# Substitutions in a minibinder against a GNAT family acetyltransferase

The target was a GNAT family acetyltransferase from Halobacteria.

Target sequence: MRVSSAAFSDLDDLADLWVELAADQRSFGSHLRADANRTPIREALARHVAADGVLVAREEGTDGAEKNDGNDAEGPETGDIVGFVMFDIEAGAYEQDATRGMIRNLFVRPAYRDAGVGARLLAAAETALGDAGADTVALDVLADNDAARRFYRRHGYRPHRVELEKSMRNDTHSKEDR

Starting binder sequence: MMFYKKNLAVLVDKDDKGVRVVIVYKDKDGEVVTYKEYVNSDSFKIDIKLDEDDILTIKYPNGSFTLKV

In silico complex, binder last:
Amino acid sequence: MRVSSAAFSDLDDLADLWVELAADQRSFGSHLRADANRTPIREALARHVAADGVLVAREEGTDGAEKNDGNDAEGPETGDIVGFVMFDIEAGAYEQDATRGMIRNLFVRPAYRDAGVGARLLAAAETALGDAGADTVALDVLADNDAARRFYRRHGYRPHRVELEKSMRNDTHSKEDR
Amino acid sequence: MMFYKKNLAVLVDKDDKGVRVVIVYKDKDGEVVTYKEYVNSDSFKIDIKLDEDDILTIKYPNGSFTLKV
């Protein structure tokens, strides 16, 4: 398993992985649609790749991929991406006493979970954010995603802010209290 | 559709408003720049060319534009 910076040639694969992440998060109550957001997430990924804010984990068993000299999007690193982390330095409208690094997305394909891939991606992102001047690193986790909450707690993360939500729909089949 | 080099990506998508061209690149100062435009075209007829002087040309049936990247 190898962690490296993403390239623009990875954008379509990354967009597909993000759609997988977004779909998985629906089971924890996420409001984000998955497929409908593929285009805007590919644009956001492009900006993050350009800023060196995306790291990928690849299978090592495919390290002999040949370089393609054509104009096509295929890059020299053609091994399957099994996970990624997307991060940036928070740009806020308000003055703060700390520079905050933000982890926007961290995803590992289900078949590769529990093999330390997520921990390696997280550590690499934290190092990159620290090198970029972050004093703290923050992220969001859905309240019902117990596995992710345990994972981040094991890596030193503690609740900083709690987002609360109330349904304003008049729906007899609402999840809210039924 | 996508065209890319090490420091440049061109993303072409079609939606109900038309063909959208998004250009993302890192300029000579290391700043990330995003340029977005809707063009009157079919995405299959977009020709994208980057020359040795870092002039990007986007060509489509009813026009073209250039950008120094």

All structures and changes in binding described here were computed, not measured.

## N40K

With N40K, the binder was predicted to grip the target about as well as before. Neither side chain at this loop position made lasting contact with the target. The salt bridge from binder R20 to target E43 disappeared without evident cost. The starting sequence remained the working design.

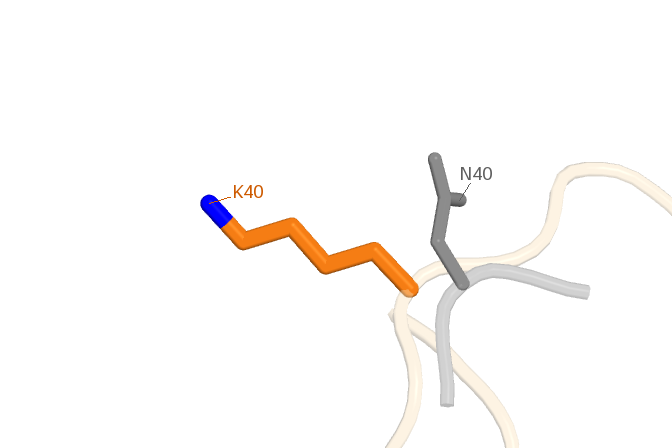
N40K is shown with the old side chain in gray and the new one in orange, with no target residue (blue in other close-ups) near enough to draw. Only one of the repeated predictions is pictured each time, with dashes for its possible hydrogen bonds; the text counts only contacts that most of the models share.

## K26T

The predicted result of K26T was poorer binding. On strand 3, binder K26 had formed a hydrogen bond to the backbone of target A50 and a salt bridge with target D52. Threonine, short and uncharged, only grazed A50, so losing those polar links probably explained the decline. K26 was retained.

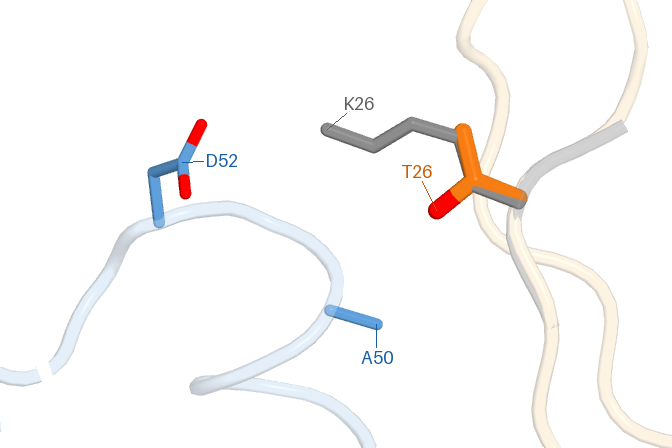
K26T is shown beside target A50 and D52.

## K5I and N7L

In this binder, K5I with N7L sharply reduced predicted binding. Binder K5, on strand 1, and N7, in a loop, had each only brushed target F8. The mutant could not be placed reliably on the target, a result those light contacts did not explain. Neither substitution was kept.

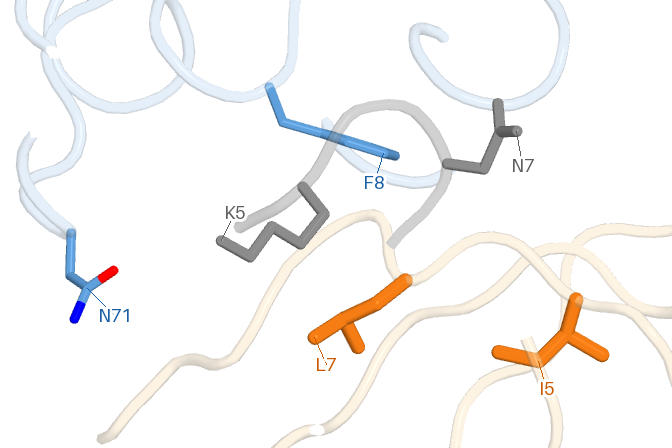
K5I and N7L are overlaid on the working design's pose, with target F8 and N71.

## A9S and T34I

With A9S and T34I, the modelled grip was far weaker. Binder A9, on strand 2, had rested against target F8, while T34, on strand 4, had just reached target R47. No dependable binding arrangement emerged. A polar serine may suit the aromatic F8 poorly, but the substitutions were not tested separately, and both were dropped.

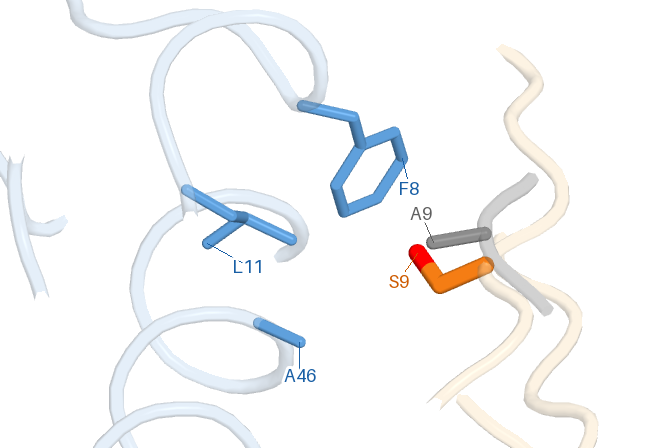
A9S is overlaid on the working design's pose, with target F8, L11 and A46.

## V22F

The computed result of V22F was improved binding. On strand 3, phenylalanine lay against target E43, as valine had. Elsewhere, binder V24 gained contact with target F8, binder T34 settled against target R47, and binder K36 no longer sat near the like charge of R47. The larger ring may have filled space along the glutamate side chain and adjusted how the sheet met the target. This mutant became the working design.

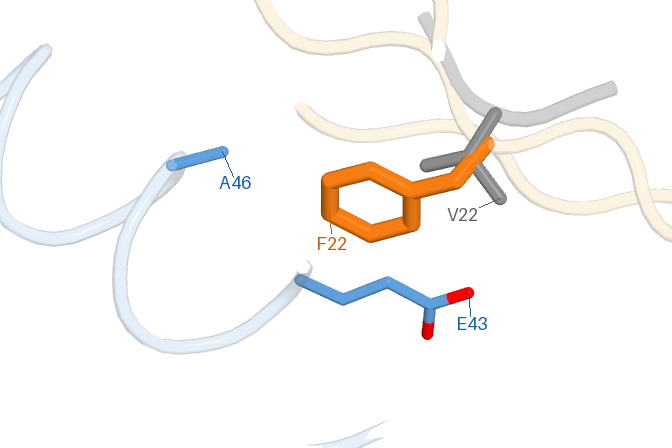
V22F is shown beside target E43 and A46.

## F22H and V32Y

Together, F22H and V32Y greatly reduced predicted binding. Binder F22 had contacted target E43, and V32, on strand 4, had fitted against target A50 and A51. The mutant's position on the target was uncertain. Histidine may have been too polar, or tyrosine too bulky beside the alanines, but the effects could not be separated. The pair was discarded.

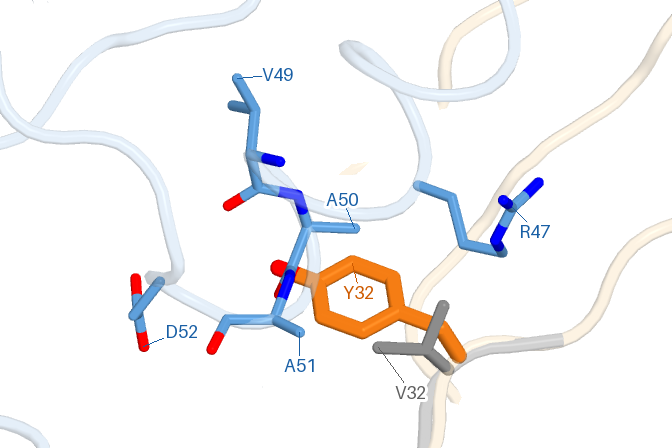
V32Y is overlaid on the working design's pose, with target R47, V49, A50, A51 and D52.

## V12W

With V12W, the expected grip was about the same. On strand 2, tryptophan merely skimmed target R42, as valine had. Binder M1 gained a backbone hydrogen bond to R42. Binder D13 lost its contact with target T39 and its salt bridge with R42, but also escaped the like charge of target E43. These changes may have offset one another, and V12 stayed.

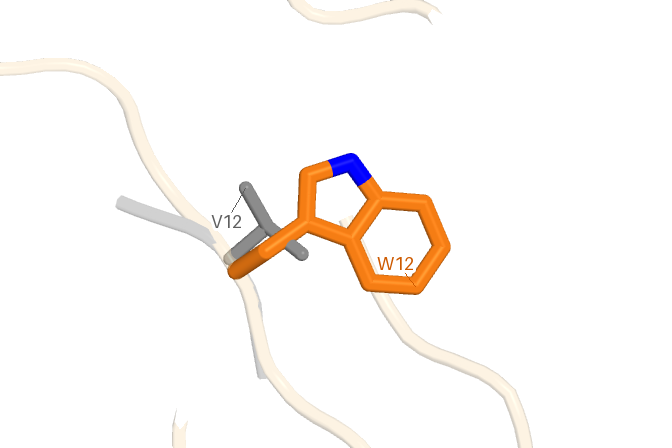
V12W is shown with no target residue near enough to draw.

## M2L and A9V

For M2L with A9V, the prediction was essentially unaffected binding. On strand 1, leucine preserved methionine's hydrophobic contact with target L11. Binder V9 touched target L11 as well as F8, whereas binder V24 lost contact with F8. Nonpolar packing appeared to have been redistributed, and the mutant was not carried forward.

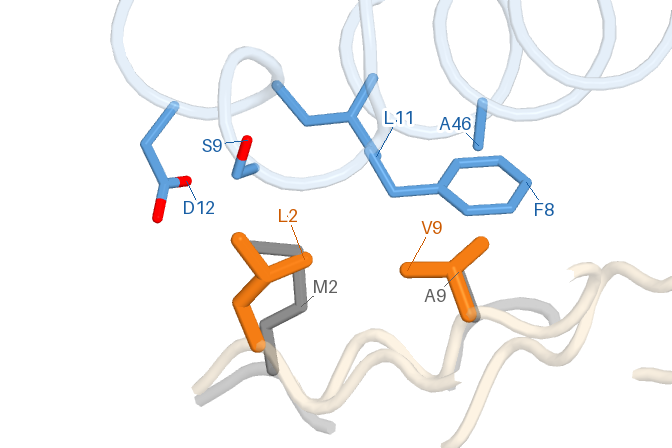
M2L and A9V are shown with target F8, S9, L11, D12 and A46.

## A9V and V12A

In this binder, A9V with V12A did not appreciably alter predicted binding. Valine maintained the contact with target F8, while alanine at position 12 gave up a marginal one with target R42. Binder D13 drew away from target T39 and E43, and binder V24 from target F8. Position 12 seemed to matter little, having tolerated both large and small side chains. The working design was unchanged.

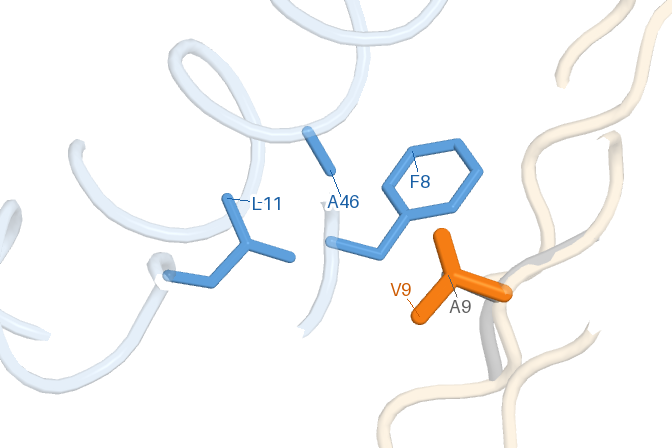
A9V is shown with target F8, L11 and A46.

## F3W

With F3W, the binder was expected to hold the target about equally well. Neither aromatic residue at this strand 1 position engaged the target steadily, which probably explained why ring size mattered little. Binder M2 gained contact with target F8 without evident benefit, and F3 was retained.

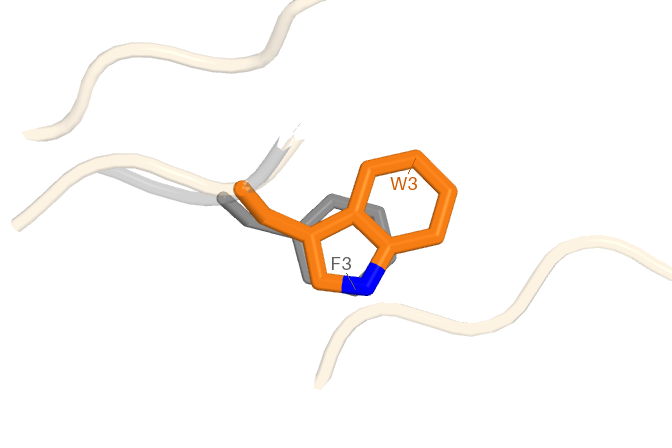
F3W is shown with no target residue within drawing range.

## L11R and R20K

The predicted result of L11R with R20K was far poorer binding. Binder L11, on strand 2, had lain against target R42 and E43, while binder R20, on strand 3, had formed a salt bridge with E43. No reliable complex was obtained. Because R20K conserved charge, the likelier cause was replacing a nonpolar leucine with a positive side chain beside target R42, although L11R was not tested alone. Both were dropped.

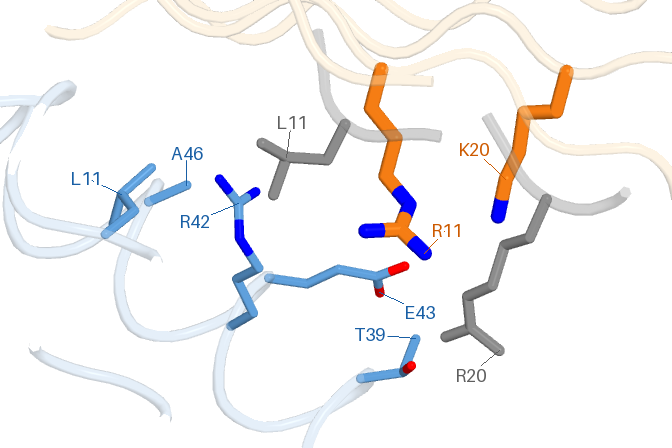
L11R and R20K are shown with target L11, T39, R42, E43 and A46.

## K5M

In this binder, K5M reduced predicted binding. Methionine made only glancing contact with target F8, just as lysine had, so the contacts did not explain the loss. The working design kept K5.

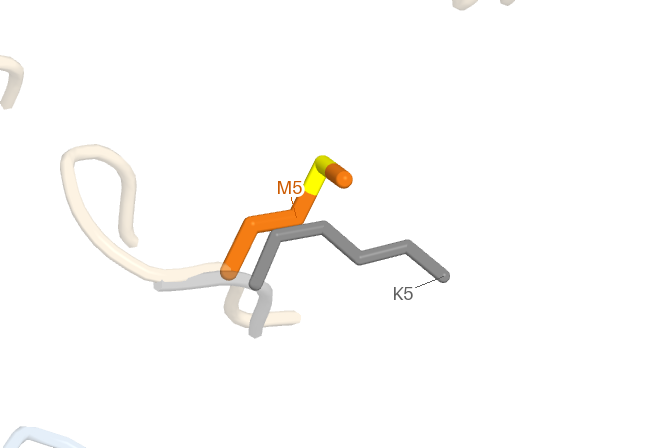
K5M is shown with no target residue close enough to include.

## R20K and Y38R

With R20K and Y38R, the modelled grip stayed about the same. Lysine preserved the salt bridge with target E43, suggesting that either positive side chain could serve there. Binder position 38, on strand 4, had no persistent target contact before or after. The pair was not adopted.

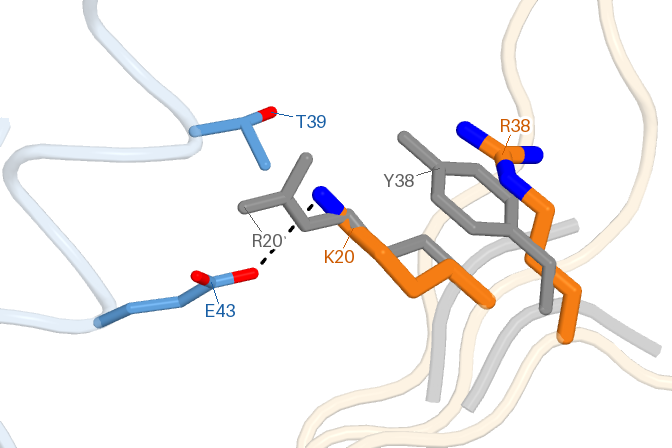
R20K and Y38R are shown with target T39 and E43.

## F22T and T34Y

For F22T with T34Y, the computed outcome was poorer binding. Threonine at position 22 scarcely reached target E43, against which phenylalanine had packed. Tyrosine at position 34 kept the contact with target R47. This pointed to the missing ring at position 22, though an effect of Y34 could not be excluded. Neither substitution was kept.

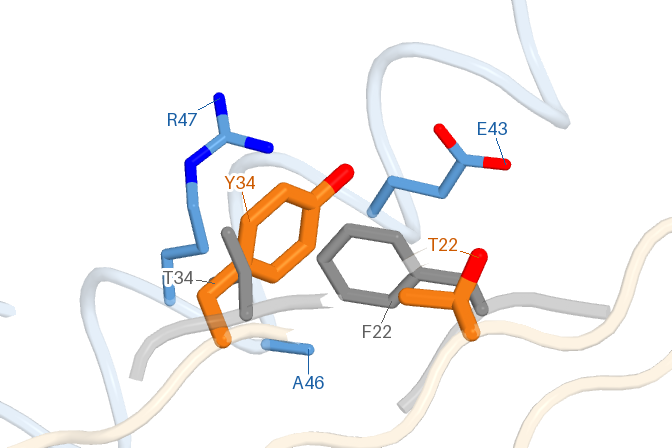
F22T and T34Y are shown with target E43, A46 and R47.

## A9V

On its own, A9V left predicted binding essentially unaltered. Valine sat against target F8, as alanine had, while binder V24 again lost its contact with that ring. One nonpolar contact may have compensated for the other. The working design stayed as it was.

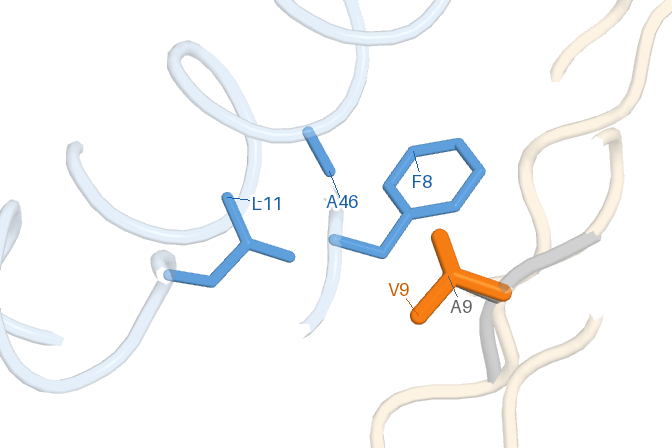
A9V is shown beside target F8, L11 and A46.

## M2G and L11F

With M2G and L11F, the binder was predicted to grip the target less well. Glycine lost methionine's contact with target L11. Binder F11 still met target R42 and reached target L11 and A46, but no longer lay against E43. Binder Y4 gained a hydrogen bond to target D12, and binder D13 moved away from target T39 and E43. Either the missing methionine or the altered packing could have been responsible, and both substitutions were discarded.

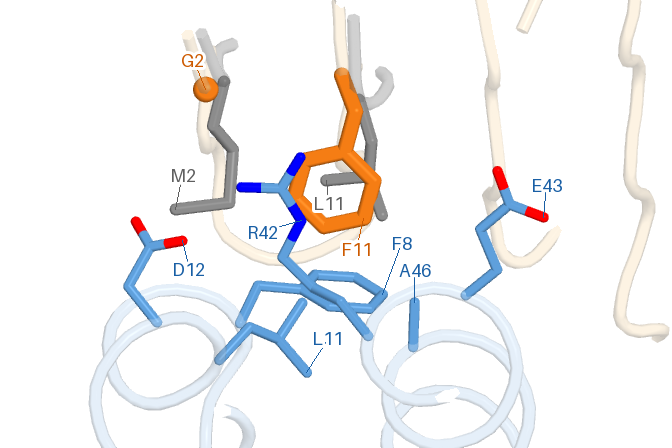
M2G and L11F are shown with target F8, L11, D12, R42, E43 and A46.

## A9V and R20K

The predicted result of A9V with R20K was improved binding. Binder V9 kept the contact with target F8, and K20 kept the salt bridge with target E43, while binder V24 lost its contact with F8. These contacts did not explain the gain. A9V had been neutral alone, as had R20K alongside Y38R, so the benefit may have depended on the combination. Both were carried forward.

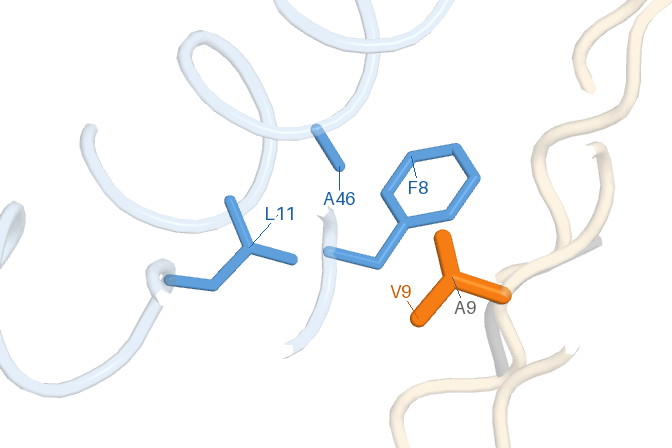
A9V is shown near target F8, L11 and A46.

## V22F, A9V and R20K together

The best design overall combined V22F, A9V and R20K. It was predicted to bind far better than the starting design, with a confidently modelled interface.

Final binder sequence: MMFYKKNLVVLVDKDDKGVKVFIVYKDKDGEVVTYKEYVNSDSFKIDIKLDEDDILTIKYPNGSFTLKV

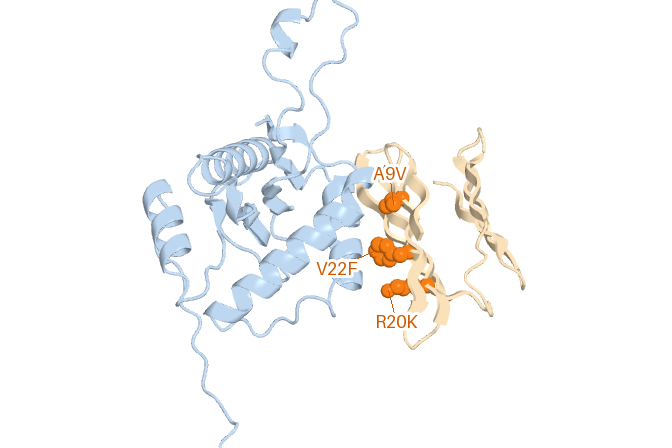
The whole final complex is shown with the target in pale blue, the binder in pale orange and the A9V, R20K and V22F side chains as orange spheres.

The predictions favored a binder sheet that presented mostly nonpolar side chains to the target's helices. Methionine or leucine at binder position 2 covered target L11, while binder Y4 and a small hydrophobic residue at position 9 met target F8. Binder L11 lay against target R42 and E43, and phenylalanine at position 22, also against E43, gave the only gain from a single substitution. Binder V24 contacted target A46 and R47, and binder V32 contacted target A50 and A51.

Among charged residues, the predictions favored lysine at position 26, reaching target D52 and the A50 backbone, and lysine at position 20, facing target E43, when paired with V9. Binder D13 formed a salt bridge with target R42, but this appeared dispensable.

The predictions argued against threonine at position 26 and methionine at position 5. Less certainly, because the evidence came from paired substitutions, they disfavored polar residues at positions 9 and 22, arginine or phenylalanine at 11, tyrosine at 32 and glycine at 2. Substitutions at positions 3, 12, 38 and 40, which had little or no target contact, offered no predicted gain.